The target is a bacterial prophage protein.

Target sequence: MPSNSHEFNQGALHALNEIKLIALALATHVGVMNGQEEAQAIKATLDGIVDPLITKYRKAEGQQ

Starting antibody Fv, numbered sequentially along each chain: VH: QVQLVESGGGVVRPGRSLRLSCAASGFTSSGYYMNWVRQAPGKGLEWVAYIYIYFGFIYYRDSVKGRFTISRDDSKNTLYLQMNSLRTEDTAVYYCARQDLGLEDDGSISRTIVVWGLGTTVTVSS VL: DIVMTQSPLSLSVTPGEPASISCRSSQSLFDEDFPKMLDWYLQKPGHSPQLLIYLVSKRASGVPDRFSGSGSGTEYTLKISRVEAEDVGVYYCMQSGQLPPTFGQGTKLEIK

Computed backbone of the complex, before any changes:
Amino acid sequence: MPSNSHEFNQGALHALNEIKLIALALATHVGVMNGQEEAQAIKATLDGIVDPLITKYRKAEGQQ
Amino acid sequence: QVQLVESGGGVVRPGRSLRLSCAASGFTSSGYYMNWVRQAPGKGLEWVAYIYIYFGFIYYRDSVKGRFTISRDDSKNTLYLQMNSLRTEDTAVYYCARQDLGLEDDGSISRTIVVWGLGTTVTVSS
Amino acid sequence: DIVMTQSPLSLSVTPGEPASISCRSSQSLFDEDFPKMLDWYLQKPGHSPQLLIYLVSKRASGVPDRFSGSGSGTEYTLKISRVEAEDVGVYYCMQSGQLPPTFGQGTKLEIK
Repeated sequence: MPSNSHEFNQGALHALNEIKLIALALATHVGVMNGQEEAQAIKATLDGIVDPLITKYRKAEGQQ
Repeated sequence: QVQLVESGGGVVRPGRSLRLSCAASGFTSSGYYMNWVRQAPGKGLEWVAYIYIYFGFIYYRDSVKGRFTISRDDSKNTLYLQMNSLRTEDTAVYYCARQDLGLEDDGSISRTIVVWGLGTTVTVSS
Repeated sequence: DIVMTQSPLSLSVTPGEPASISCRSSQSLFDEDFPKMLDWYLQKPGHSPQLLIYLVSKRASGVPDRFSGSGSGTEYTLKISRVEAEDVGVYYCMQSGQLPPTFGQGTKLEIK
């Protein structure tokens, strides 16, 4: 199970936030290649996976 | 420290080629784009092309597509713009510009050009 | 392409007085899945551009609070509450929410 240390929680949040930024860049590319509907679907899917995890680690750090 | 230094500009006749270089740090990290933006003499800014460094996704403005090519050399932290079949309308100062993705405290995502190079001048004339 | 139209194209301001620059997009910049990416840049004479405002209304690091941005839909505004001599240059709005990214044509600010 993950550690509750400040360093571990901040590392997890950093990585999850990086994925959010990459997801936007990927969705932008898919929009050019395959159209807006596919771009929105990929962005929504990735956000749905990542956002609950961000919430989890923010609570561990006392952040909302 | 991020600094951008462009080189390779010059004076050429129409139909010729030039290769611009941009010495840039951070090619191995995610979350940013490298852009080329140009400014014709006495005119405004015009976006030319970018590369999203993480995946290498590249997009060009229509007027240069097929003539200009972005490439990079990660060992030298250098971005290149190969400009073929140059036209007089390509005459401009060319800026290399780093554009960062950032997550704001309110959850919004920014995509902003935070570092601009000094520019290199390309003149295409007979 | 989204056309960004600035007005005025030139303005002359007495130091200490306010200035306002508008930027109109040819279609709405709003997209709920892609953030409204409307930025303002200043290019001082002889220099490269520098970021002033991003995400419509957020000030970049080191930008004085006399600069503010606002807007929605197709209408956006940069305001300078009290113009100073160092504010001289050309102001550009830029949208980067849709490809290709596009700039306004620029607004030259001069001191009377």

All structures and binding effects described here are model predictions, not experimental findings.

## Heavy L103Y

Heavy Leu103, in CDR-H3, rests against target Asn17. What does a larger, aromatic tyrosine do here?

Result: Predicted binding is about the same, and the starting design remains the reference. Tyrosine keeps the contact and also reaches target Leu21, with no evident benefit.

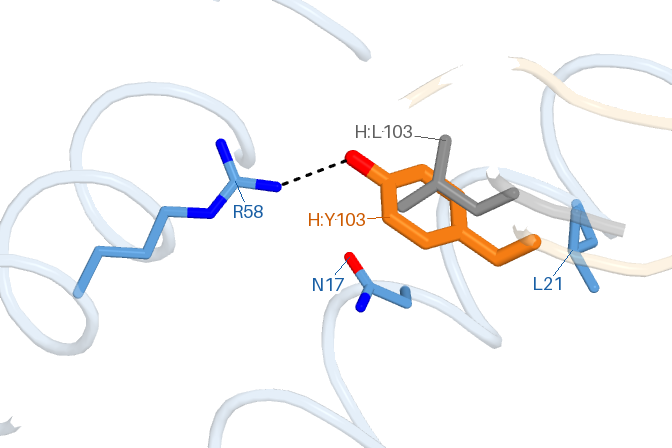
Heavy L103Y with target Asn17, Leu21 and Arg58, showing the old side chain in gray, the new one in orange and the target residues in blue. The close-ups each come from a single predicted structure, whose polar contacts are dashed; a bond that most other predictions lack is treated as absent in the text.

## Heavy L101I

Heavy Leu101, also in CDR-H3, packs against target Leu21. How does its isomer isoleucine compare?

Result: The variant underperforms in silico and cannot be placed reliably on the target. Both side chains are hydrophobic, so shape may be the cause, since isoleucine branches closer to the backbone.

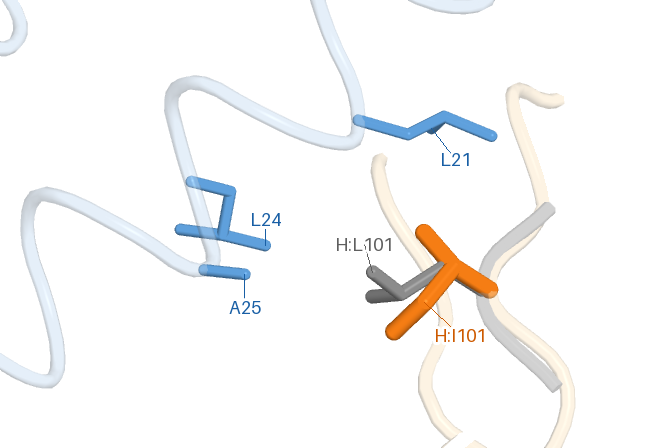
Heavy L101I laid onto the reference pose, with target Leu21, Leu24 and Ala25.

## Heavy G102M

Heavy Gly102 in CDR-H3 only grazes target Leu21. What happens when it gains the long side chain of methionine?

Result: The mutation is computed to be neutral. Methionine makes the same marginal contact, suggesting that its extra atoms find little to pack against.

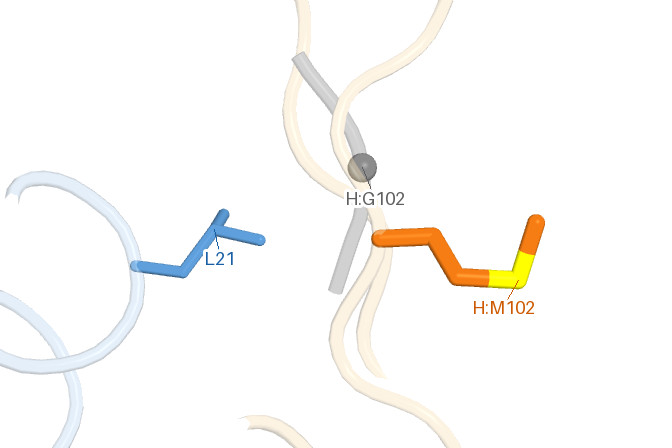
Heavy G102M with target Leu21.

## Heavy F57H

Heavy Phe57 in CDR-H2 lies against target Leu26 and His29. How does the smaller, more polar ring of histidine fare?

Result: It performs about as well as the reference in silico. The antibody takes a different pose, in which histidine meets target His29 but not Leu26. A flat ring may suffice here, though the altered pose makes that uncertain.

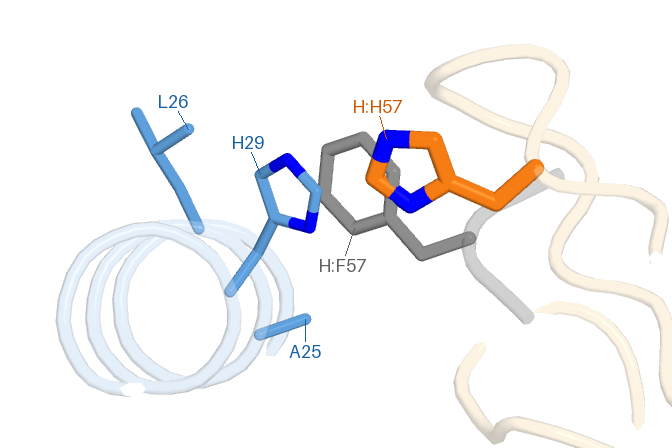
Heavy F57H with target Ala25, Leu26 and His29.

## Heavy S30T

Heavy Ser30 in CDR-H1 has no consistent contact with the target. Does the extra methyl group of threonine matter?

Result: Predicted binding is essentially unchanged. Threonine just brushes target Glu18, probably too lightly to count.

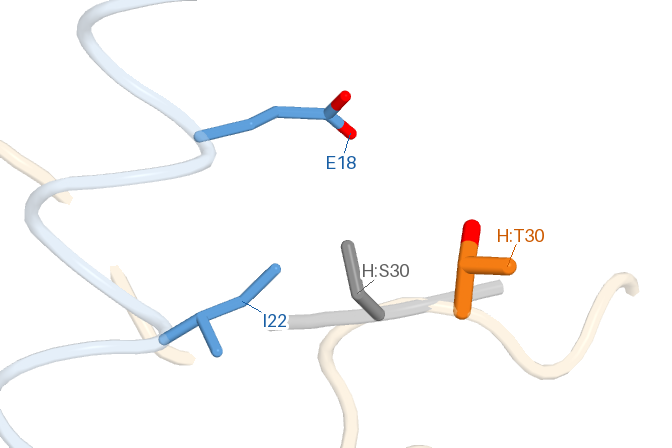
Heavy S30T with target Glu18 and Ile22.

## Heavy S30V

Valine resembles threonine, with a methyl in place of the hydroxyl. What does it do in place of the unengaged heavy Ser30?

Result: This variant outperforms the reference in silico and replaces it. Valine packs against target Glu18 and Ile22. Its wholly nonpolar side chain likely suits the isoleucine and the glutamate's carbon stem better than one bearing a hydroxyl.

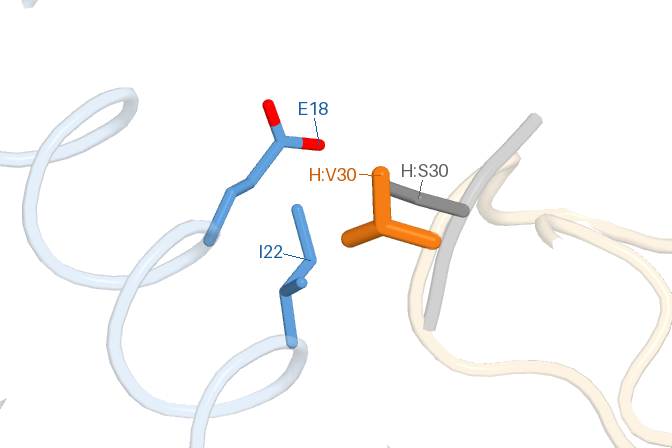
Heavy S30V with target Glu18 and Ile22.

## Heavy F57L

Heavy Phe57 contacts target Leu26 and His29. What follows if it becomes leucine, which is hydrophobic but not aromatic?

Result: Predicted binding is weaker, and no dependable pose emerges. Given that histidine is tolerated, the ring may matter more than hydrophobicity alone.

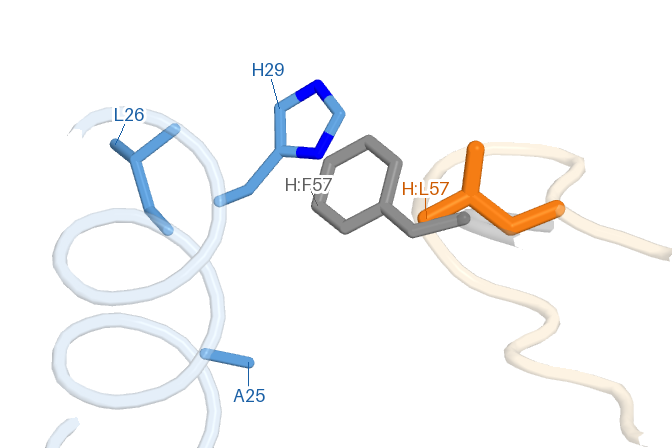
Heavy F57L with target Ala25, Leu26 and His29.

## Light L99V

Light Leu99 in CDR-L3 touches target Thr28 and Val32. What is the effect of shortening it to valine?

Result: The mutation is computed to be favorable and joins heavy S30V in the reference. Valine keeps only the Val32 contact. Elsewhere, heavy Ile109 gains target Lys20, light Phe34 trades target Gln36 for Lys43, and light Asp31 replaces light Asp33 in hydrogen bonding to target Gln40. The smaller residue may let the surrounding loops settle more comfortably.

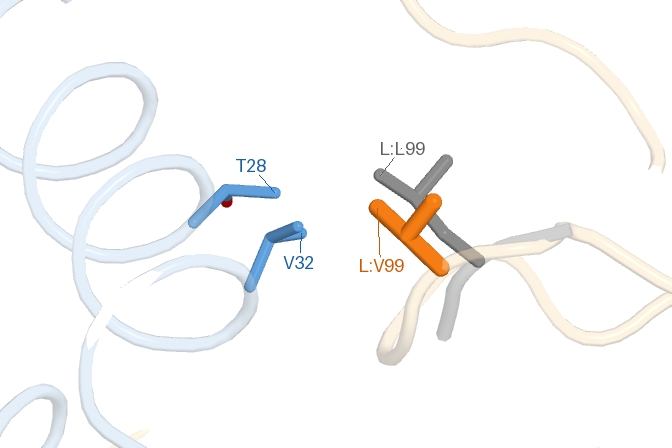
Light L99V with target Thr28 and Val32.

## Heavy V30L

Heavy Val30 sits against target Glu18 and Ile22. How does leucine, one carbon larger, compare?

Result: The variant is expected to be a weaker binder. Leucine merely skims Glu18 and loses Ile22, while light Phe34 loses target Lys43. The site appears to prefer valine's compact shape as well as its nonpolar character.

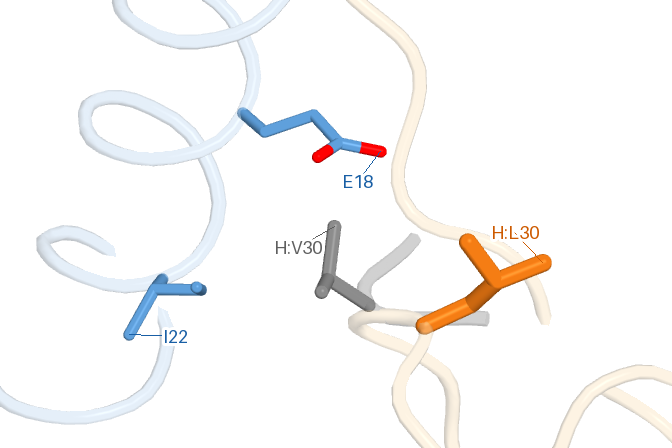
Heavy V30L with target Glu18 and Ile22.

## Heavy F57L with light Val99

The reference now carries light Val99, and heavy Phe57 still meets target Leu26 and His29. How does leucine at heavy position 57 behave in this setting?

Result: Predicted binding is far weaker, again without a reliable pose. This supports the idea that the position needs a ring.

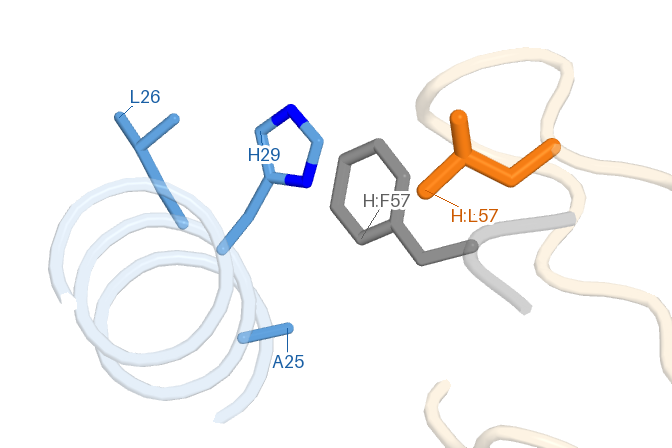
Heavy F57L with target Ala25, Leu26 and His29.

## Heavy F55L

Heavy Phe55 in CDR-H2 leans on target Ile22. What does the same exchange of phenylalanine for leucine do here?

Result: Predicted binding is stronger, and the mutation is carried into the reference. Leucine makes only glancing contact with Ile22, so the contacts do not explain the gain.

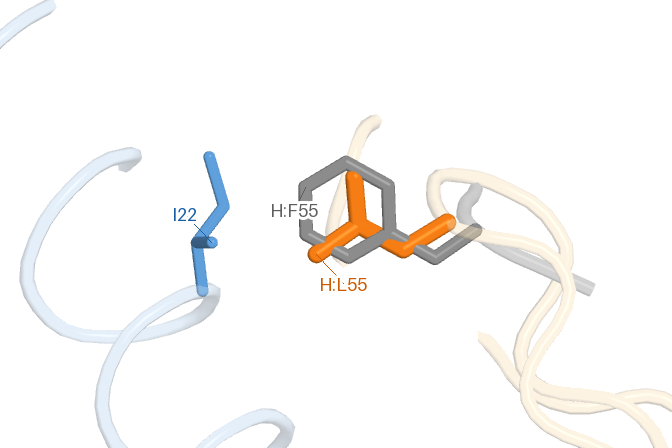
Heavy F55L with target Ile22.

## Light M37W

Light Met37 in CDR-L1 contacts target Leu24. What happens with a bulky tryptophan in its place?

Result: The variant is level with the reference in silico. Tryptophan keeps Leu24, light Pro35 also reaches it, and light Asp31 meets target Gln36. Heavy Arg111, however, loses its hydrogen bond and packing with target Thr28, so gains and losses may cancel.

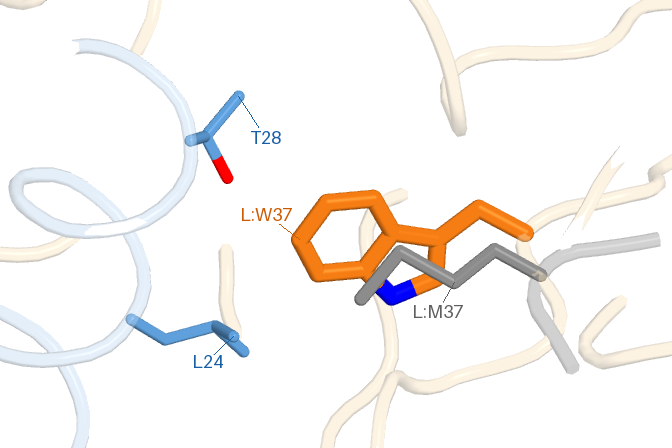
Light M37W with target Leu24 and Thr28.

## Heavy R111M

Heavy Arg111 in CDR-H3 packs against target Thr28 and hydrogen bonds to it. How does uncharged methionine fare?

Result: Predicted binding hardly moves. Methionine has no lasting target contact, heavy Ile109 loses target Lys20, and light Met37 loses target Leu24. The arginine's hydrogen bond may be worth little overall, perhaps because water can satisfy the same groups.

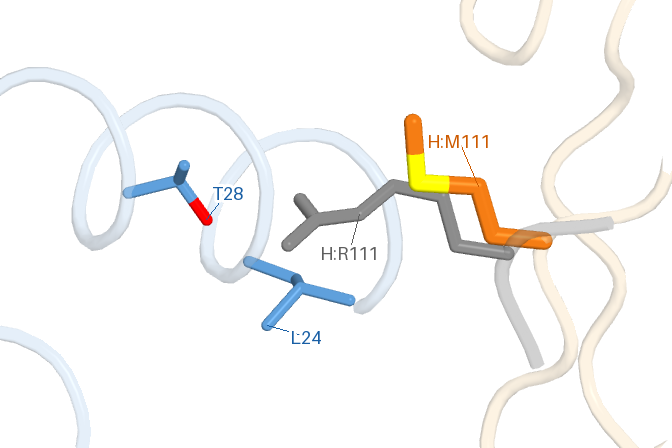
Heavy R111M with target Leu24 and Thr28.

## Light V99K

Light Val99 rests on target Val32. What does a long, positively charged lysine do here?

Result: The mutation is computed to be strongly unfavorable, and the variant has no trustworthy pose. A charge is probably costly against this nonpolar spot, and the preference for valine over leucine suggests that length is unwelcome too.

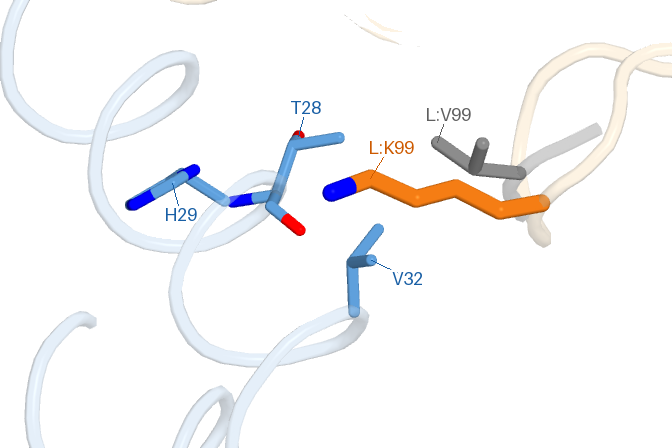
Light V99K laid onto the reference pose, with target Thr28, His29 and Val32.

## Light F34Y

Light Phe34 in CDR-L1 nestles among target Leu24, Ala27, Ala39, Gln40 and Lys43. What comes of adding a hydroxyl to its ring?

Result: The variant is expected to bind about as well as the reference. Tyrosine packs against target Gln36 instead, and heavy Ile109 loses target Lys20. The contacts leave it unclear why so large a rearrangement costs so little.

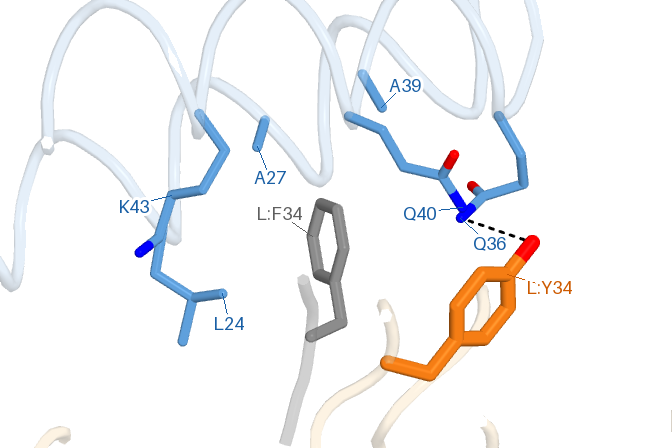
Light F34Y with target Leu24, Ala27, Gln36, Ala39, Gln40 and Lys43.

## Heavy F57T

Heavy Phe57 spans target Leu26 and His29. How does a small, polar threonine compare?

Result: It underperforms by a wide margin in silico, and its placement is uncertain. Like leucine, threonine lacks the flat ring shared by phenylalanine and histidine, which plausibly fits against target His29.

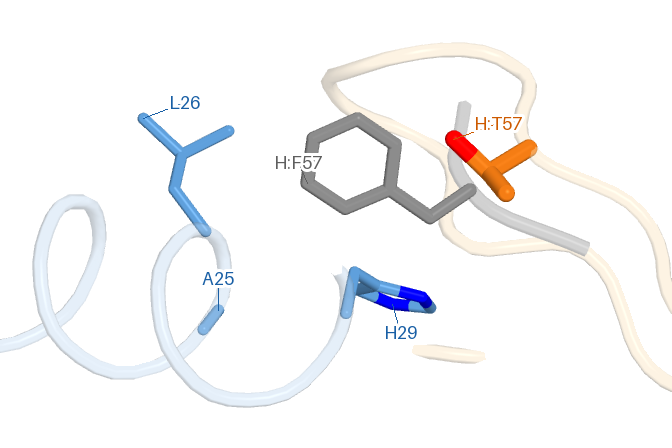
Heavy F57T with target Ala25, Leu26 and His29.

## Heavy R111K

Heavy Arg111 engages target Thr28 through packing and a hydrogen bond. What happens with lysine, which keeps the positive charge?

Result: The change is computed to be neutral. Lysine makes no consistent target contact, and heavy Ile109 loses target Lys20. Together with methionine, this suggests that neither the charge nor the hydrogen bond is essential.

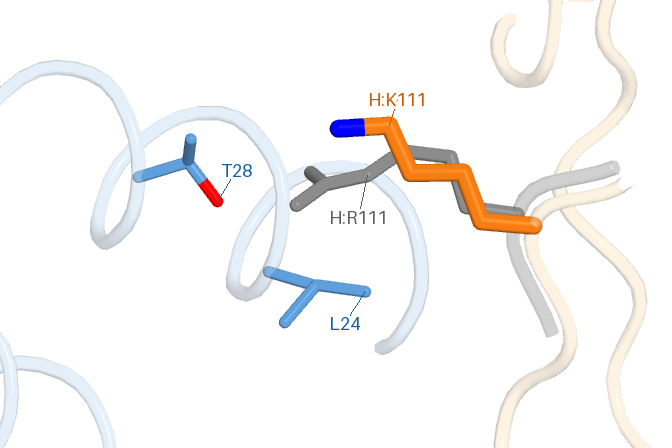
Heavy R111K with target Leu24 and Thr28.

## Heavy G31L

Heavy Gly31 in CDR-H1 lightly brushes target Leu21. What is the effect of placing a leucine there?

Result: Predicted binding is weaker. Leucine packs against target Glu18, Leu21 and Ile22, but heavy Val30 loses Glu18 and Ile22, and heavy Ile109 loses target Lys20. The neighbors seem to compete for one patch, and the loop may also miss glycine's flexibility.

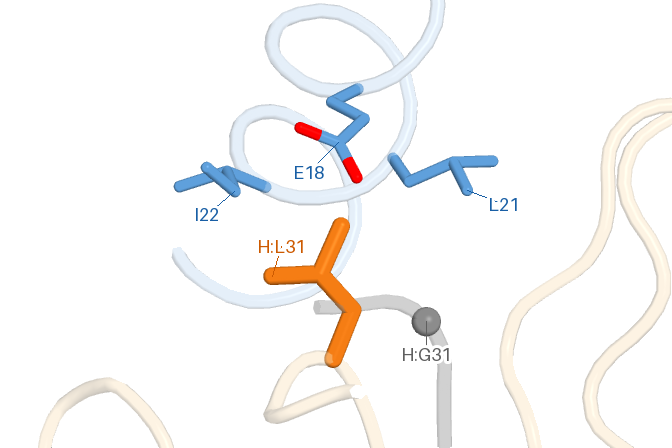
Heavy G31L with target Glu18, Leu21 and Ile22.

## The final design

The best design overall carries heavy S30V/F55L and light L99V. It far outperforms the starting design in silico, and its interface is predicted with moderate confidence.

Final sequence: VH: QVQLVESGGGVVRPGRSLRLSCAASGFTSVGYYMNWVRQAPGKGLEWVAYIYIYLGFIYYRDSVKGRFTISRDDSKNTLYLQMNSLRTEDTAVYYCARQDLGLEDDGSISRTIVVWGLGTTVTVSS VL: DIVMTQSPLSLSVTPGEPASISCRSSQSLFDEDFPKMLDWYLQKPGHSPQLLIYLVSKRASGVPDRFSGSGSGTEYTLKISRVEAEDVGVYYCMQSGQVPPTFGQGTKLEIK

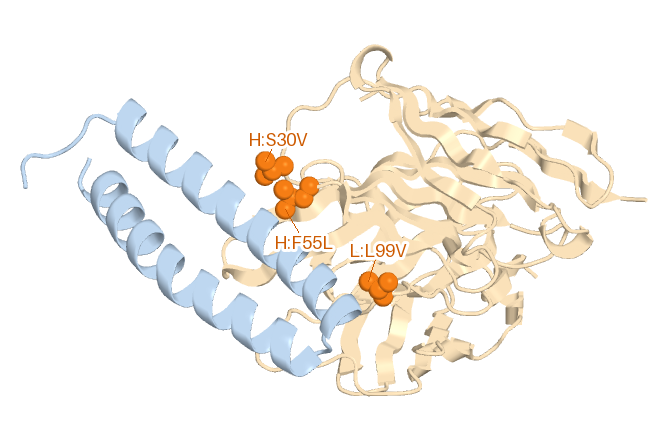
The whole final complex, with the target in pale blue, the binder in pale orange and the side chains of heavy S30V/F55L and light L99V as orange spheres.

## What this target wants from a binder

The predictions favor well-fitted, mostly nonpolar packing along the target's helical surface. They prefer a compact valine at heavy position 30 against target Glu18 and Ile22, and another at light position 99 against target Val32. They also favor an aromatic ring at heavy 57 beside target His29, leucine over isoleucine at heavy 101 against target Leu21, and leucine over phenylalanine at heavy 55.

Heavy Tyr52, Tyr54, Tyr59 and Ile109 also line the modelled interface, though no variant tests them. Light Phe34 makes broad contact but tolerates tyrosine, and the mutations tried at heavy 102, 103 and 111 and light 37 make little predicted difference.

The predictions argue against removing the ring at heavy 57, putting lysine at light 99, or placing leucine at heavy 30 or 31. Added contacts do not by themselves strengthen predicted binding, particularly when they displace a neighbor that already fits.